The target is the ATP-dependent Clp protease adapter protein ClpS.

Target sequence: MHNYTNLAMEKTRTKPAKSELKKPSRFQVLLLNDDYTTMEFVIQVLQQFFDKTEESAYAIMLKVHIDGEGVCGIYSFDVAQTKISQVINFSRQNEQPLMCVIRELDLT

Starting nanobody, numbered sequentially along the chain: QLQLVESGGGLVQAGGSLRLSCTASGSAVAMGWFRQGPGKEREFVAYIFLKVGVKYYADSVKGRFTISRDNAKNTLYLQMNSLKSEDTAVYYCAATDENALSRRVWGKGTRVTVSS

Computed backbone of the complex, before any changes:
């Protein structure tokens, strides 16, 4: 009754689709547009926390202004959370309402 | 307040060229162009951060359109080359007059029609 040669079946049962999503998950960190944060401050955040060149920082800042959001980088979850915390803390210390959010890059 | 006046729109054959102008009545941090085609939403074309000259283009116009400015005349240009029928739209000048992220001032627009 228990004649399972179960290597393939146990692999199937012990590897749910959830485990497939644990491959290096990529997360976008984004800045969101608002009515009060200055463009100069956004440039500073991009250079200081995302290691952007001046030219890249202006390009991303213009995307935030034009599209309502701009991708600052793609990181592992832990790094993305750290970036968000650093940016939000820095922004609030400087009286800027700048929002920084995470978005999972999945499905590819 | 900051006012924007566009000019240079018109009828042009596909493959042709046209240059749009936008004169600003005051200073701006950044300026650029948007367009709205028939039955479409307004879409981004090109923008320039005036102080440092950093430019940003929509993918659909890269390599064909060039944004530039003449500081002495306080005038923004859009050189449009290799025009396609899909470029038919009302083109709006836009400006960011202060260092705030979301605020823009708009011109009244100039019509560009690209005939095949």

All structures and changes in binding described here are a model's predictions for each variant, not measurements.

The first mutant is N99Q+R104S. In the starting nanobody, N99 shares a backbone hydrogen bond with the target's M39, while R104 lies against the target's H65 and hydrogen bonds to its backbone. Predicted binding is reduced, and the starting design remains the incumbent. The model cannot place this mutant reliably, so there are no new contacts to read. Serine may be too short to do arginine's job, but either replacement could be responsible.

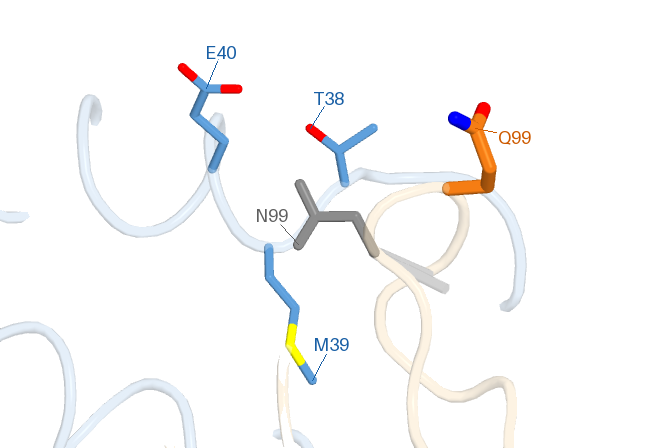
N99Q beside target T38, M39 and E40, with the old side chain in gray, the new one in orange and the target's residues in blue. Dashes in these pictures mark polar contacts in a single prediction; the text counts only contacts that most of the models share.

Y56H+R104K changes a tyrosine resting on the target's L62 and K63, along with the arginine at the target's H65. The pair is predicted to stabilize the complex, and this mutant becomes the incumbent. H56 sits against target A59 and L62, and K104 preserves both interactions with H65. Lysine's long, positively charged side chain seems a good stand-in for arginine, although the contacts do not show where the gain comes from.

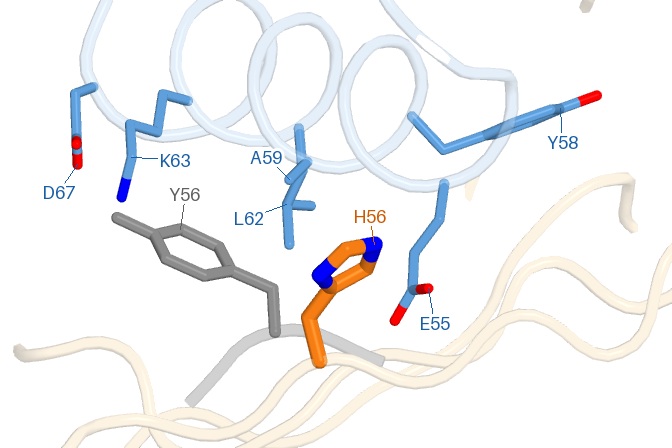
Y56H among target E55, Y58, A59, L62, K63 and D67.

A30L enlarges a binder alanine that has no consistent contact with ClpS. By the model, the mutant is less likely to bind, and the alanine stays. No dependable binding geometry emerges. Leucine might crowd the nanobody's own binding loops, but that is a guess.

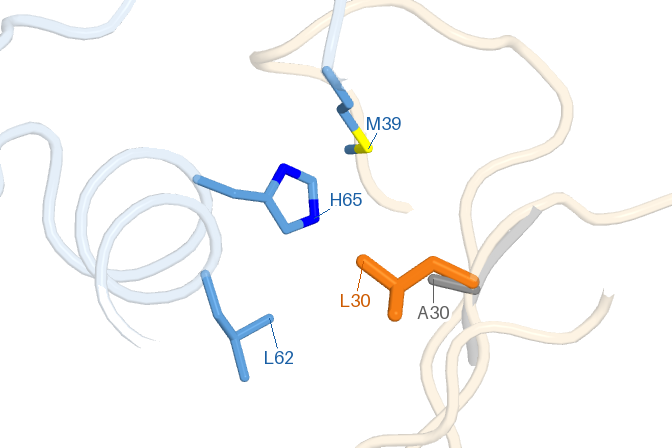
A30L shown with target M39, L62 and H65.

Next comes H56I+L101K. H56 touches the target's A59 and L62. L101 nestles among target N33, T37, V42, M61 and V64, with its backbone hydrogen bonded to T37 and H65. Predicted binding is essentially unchanged, so the incumbent holds. I56 meets target Y58 and A59. K101 keeps only the bond to H65, and neighboring S102 loses its backbone-to-backbone bond with target D34. A charged side chain would be expected to suit this largely nonpolar pocket poorly, and the contacts do not explain why the losses are tolerated.

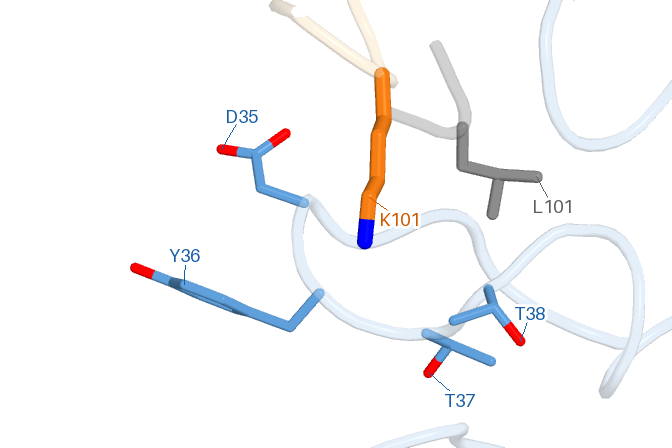
L101K near target D35, Y36, T37 and T38, with the old binder overlaid on the new pose.

E98G removes the side chain of a binder glutamate that makes no lasting contact with the target. The modelled interface improves greatly, and G98 joins the incumbent. The glycine forms a backbone hydrogen bond with the target's M39. Elsewhere, binder Y47 gains a hydrogen bond to target H65 as binder T96 loses one, and binder V54 reaches target A59. Glycine's small size and flexibility probably let the loop settle against ClpS. Shedding a negative charge near an acidic stretch of the target may also help.

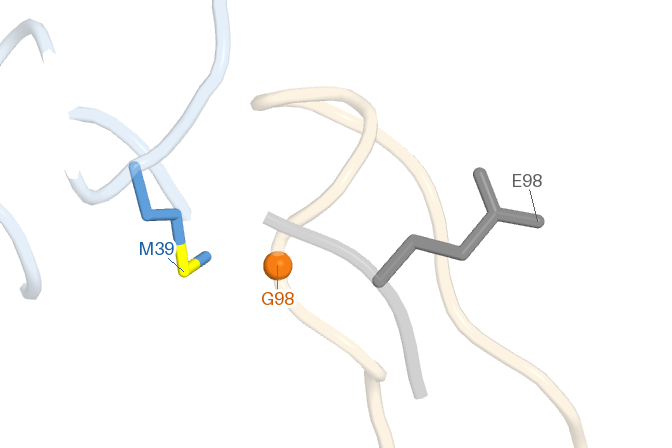
E98G and target M39, with the old binder overlaid on the new pose.

In H56Y+S102G, the outgoing histidine rests on target L62 and K63. The outgoing serine hydrogen bonds to target N33 and D34 through its backbone, and to D34 and D35 through its hydroxyl. The combination is predicted to diminish binding and is set aside. Y56 adds contact with target I66 and D67, including a hydrogen bond to D67, while G102 retains only the backbone bonds. Binder V54 also comes away from target E55. These losses may outweigh what the tyrosine brings.

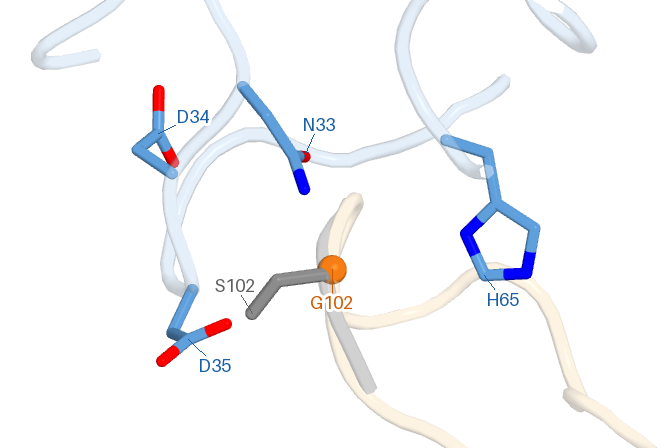
S102G beside target N33, D34, D35 and H65.

N99H+S102G pairs the same serine replacement with a change at N99, which now only grazes the target's Y36, T37 and T38. The modelled interface deteriorates, leaving the incumbent in place. H99 is no more engaged than the asparagine was, and G102 again lacks the hydroxyl's bonds to target D34 and D35. Binder A100 comes to rest on D35, apparently too little compensation.

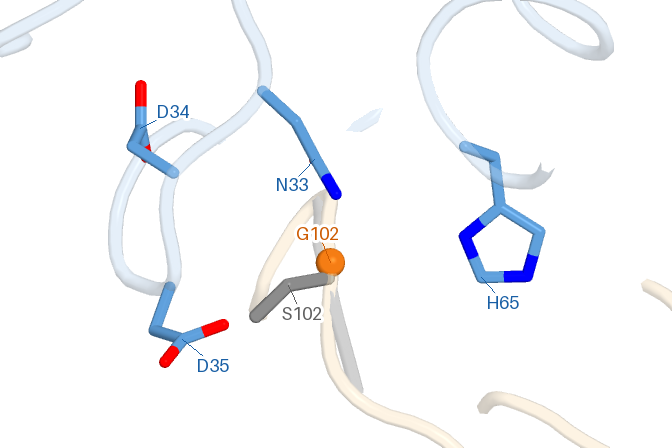
S102G in this mutant, with target N33, D34, D35 and H65.

A100S+S102G removes that hydroxyl from position 102 and adds one at A100, which just brushes the target's D35, Y36 and T37. Predicted binding is improved, and both replacements are carried forward. S100 hydrogen bonds to the backbone of target D35, G102 keeps its backbone bonds to N33 and D34, and binder R103 now leans on D35. Since S102G fares poorly with its other partners, a renewed hold on D35 plausibly makes the difference, though neither replacement is tested alone.

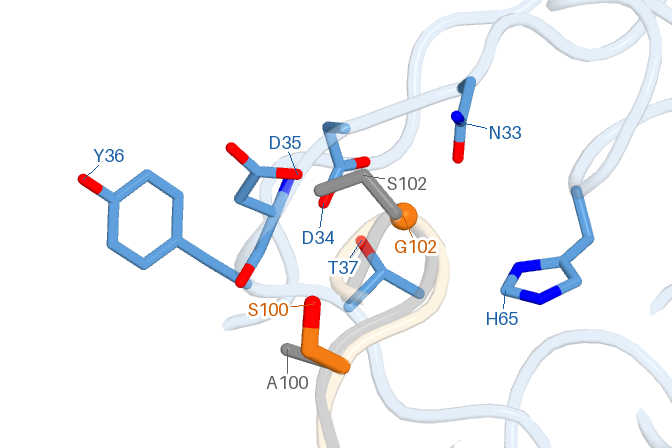
A100S+S102G with target N33, D34, D35, Y36, T37 and H65.

G98D+R103Y alters the glycine bonded to the target's M39 and an arginine that lies on the target's D35, hydrogen bonding to its backbone. This mutant is far less likely to bind, by the model, and is dropped. D98 has no stable contact, Y103 merely skims target H65, and G102 loses its bond to target N33. Adding an acid and removing a positive charge both look unfavorable near the target's aspartates, and the loop may also miss glycine's flexibility.

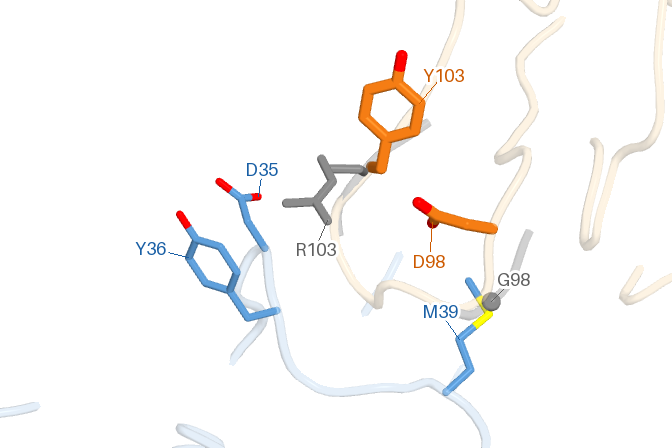
G98D+R103Y with target D35, Y36 and M39.

T96F+K104A changes two binder residues that touch the target's H65. T96 also contacts target M39, and K104 bonds to the H65 backbone. The pair is predicted to destabilize the complex severely, and the incumbent stands. The model finds no trustworthy arrangement for the two proteins. Phenylalanine may be too bulky for its site, and alanine cannot reach as lysine does, but their effects cannot be separated.

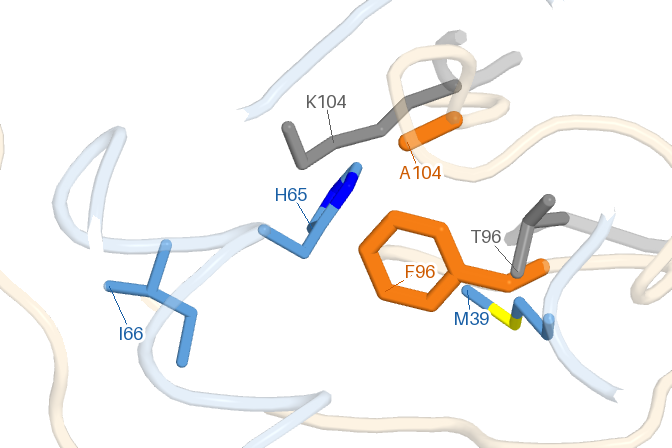
T96F+K104A with target M39, H65 and I66.

With H56Y+T96A, the residues replaced are a histidine now touching only target L62 and the threonine against target M39 and H65. Together the replacements are predicted to boost binding, making this the incumbent. Y56 spreads over target L62, K63, I66 and D67 and hydrogen bonds to D67. A96 keeps the M39 contact, and binder L101 picks up target M61. Tyrosine makes the same contacts in the unsuccessful H56Y+S102G, so the gain may depend on the smaller residue at 96 or on the serine now at 100.

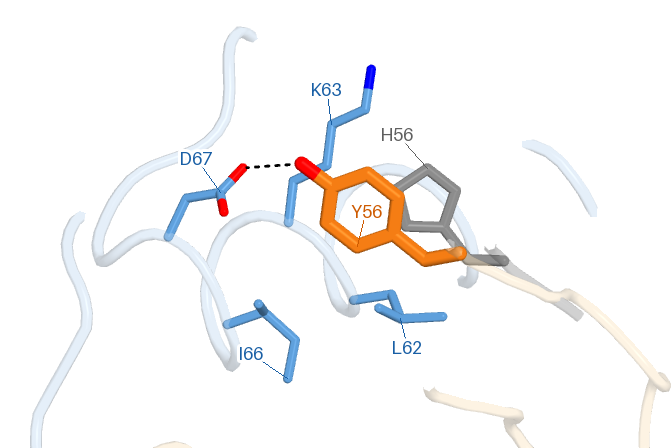
H56Y against target L62, K63, I66 and D67.

L101I+R103I puts isoleucine in place of the leucine among target N33, T37, V42, M61 and V64, and of the arginine on target D35. Predicted binding is sharply reduced, and neither replacement is kept. I101 holds its backbone bonds but loses M61, while I103 leaves D35 and hardly reaches target H65. Some contacts appear elsewhere, but binder Y47 parts from target I66, and binder V54 from target Y58 and A59. This suggests that the nanobody sits differently, perhaps because of the altered branching at 101, the lost charge at 103, or both.

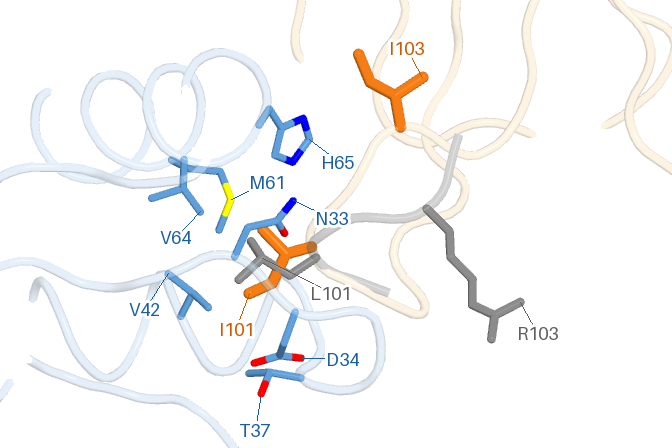
L101I+R103I with target N33, D34, T37, V42, M61, V64 and H65.

A96L+L101V enlarges the alanine on the target's M39 and shortens the pocket leucine. The modelled interface deteriorates markedly, so the incumbent is retained. L96 touches target M39, M61 and H65, while V101 gives up N33 and adds contact with H65. Binder Y56 gains hydrogen bonds to the target's backbone, yet Y47 and V54 lose the same contacts as in the previous mutant. Extra bulk at 96 apparently cannot make up for less at 101, and may itself disturb the fit.

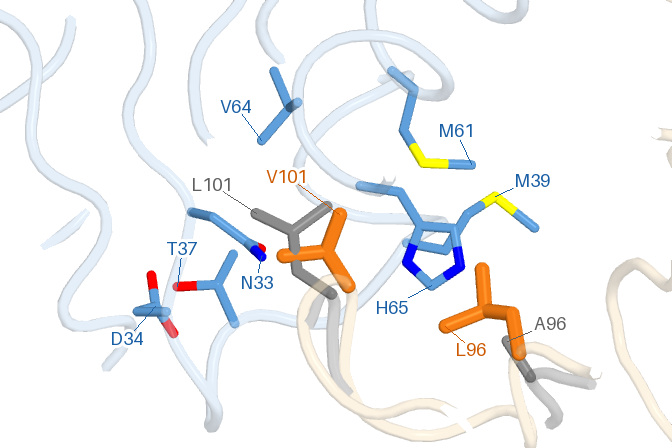
A96L+L101V with target N33, D34, T37, M39, M61, V64 and H65.

G98I gives a branched, nonpolar side chain to the position whose backbone bonds to the target's M39. It is predicted to diminish binding, and glycine stays. I98 still makes the hydrogen bond, so the contacts offer no explanation. With glutamate and isoleucine each trailing glycine in a direct comparison, small size or backbone freedom seems to matter here beyond the absence of charge.

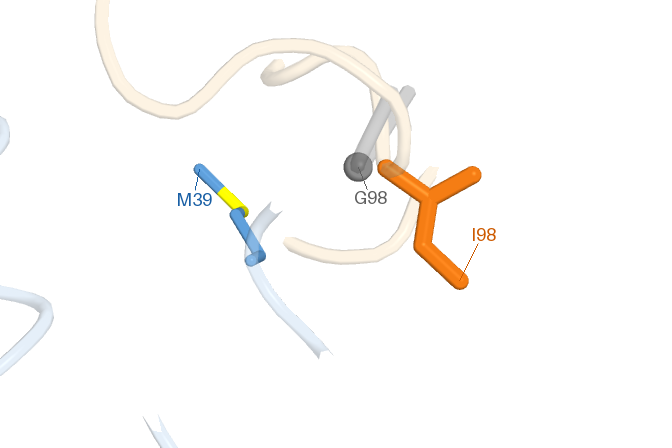
G98I next to target M39.

V52P+L101V replaces a binder valine lying on the target's E54 and Y58, together with the pocket leucine. By the model, this mutant is much less likely to bind, and it is discarded. P52 touches only Y58. V101 gains target M39 but no longer packs against N33, T37 or M61, and binder V54 again slips off target Y58 and A59. Valine may underfill the pocket, while proline may constrain the loop facing the target's helix.

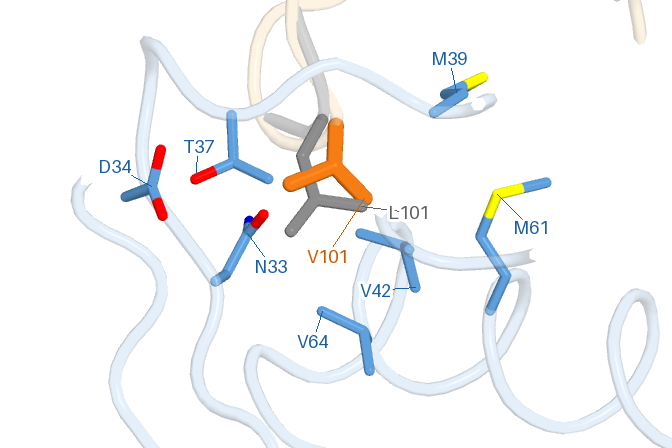
L101V among target N33, D34, T37, M39, V42, M61 and V64.

N99D+L101V combines the same leucine replacement with a change to the asparagine that lightly skirts target Y36, T37 and T38. The pair is predicted to destabilize the complex strongly, and the incumbent remains. D99 meets target T38 and forms a backbone bond with M39, and V101 keeps most of the pocket contacts, though not N33. Farther away, binder Y56 loses target I66 and its bond to D67, and binder V54 loses target A59. Every mutant with valine at 101 fares badly, which points toward a need for leucine's reach, although each carries a second replacement.

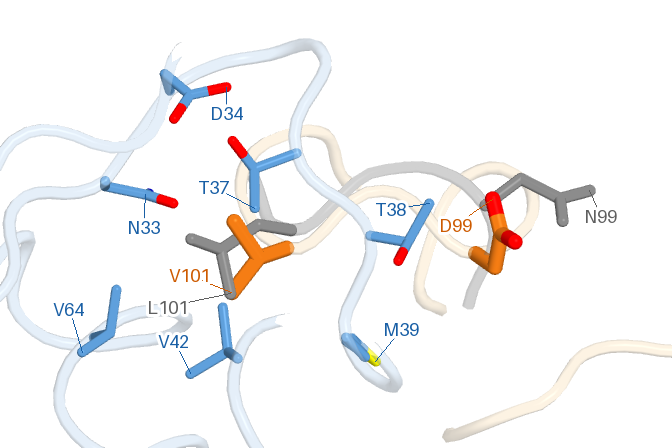
N99D+L101V with target N33, D34, T37, T38, M39, V42 and V64.

The best design overall is the incumbent established by H56Y+T96A. It differs from the start by T96A+E98G+A100S+S102G+R104K, with position 56 back at tyrosine. Its predicted binding is greatly improved over the starting nanobody, and the model is confident in its interface.

Final sequence: QLQLVESGGGLVQAGGSLRLSCTASGSAVAMGWFRQGPGKEREFVAYIFLKVGVKYYADSVKGRFTISRDNAKNTLYLQMNSLKSEDTAVYYCAAADGNSLGRKVWGKGTRVTVSS

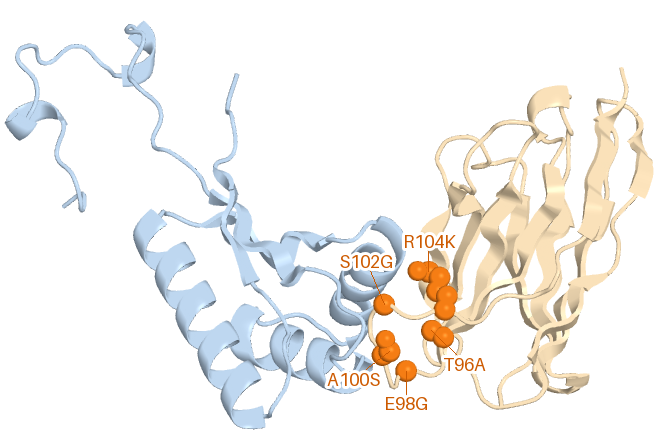
The whole final complex, with ClpS in pale blue, the nanobody in pale orange and the side chains that differ from the start as orange spheres.

The predictions favor a binder that grips both the ClpS stretch from N33 to M39 and the helix from E54 to D67. The first is held largely by backbone hydrogen bonds from binder G98, L101 and G102. Glycine at 98 has the clearest support of any single choice. Around it, the model prefers a small alanine at 96, leucine in the pocket at 101, and serine at 100 paired with glycine at 102, with R103 resting on the target's D35.

Along the helix, the favored side chains are mostly aromatic or nonpolar. Binder F34, F44 and Y47 gather around target I66, while F49, V52 and V54 cover target Y58. Binder Y47 and Y56 add hydrogen bonds to target H65 and D67, respectively, and a long, basic residue at 104 reaches the H65 backbone.

The predictions argue against leucine at 30 and acidic or bulky residues at 98. With less certainty, because the replacements come in pairs, they also discourage large side chains at 96, valine or isoleucine at 101, losing the arginine at 103, and short side chains at 104.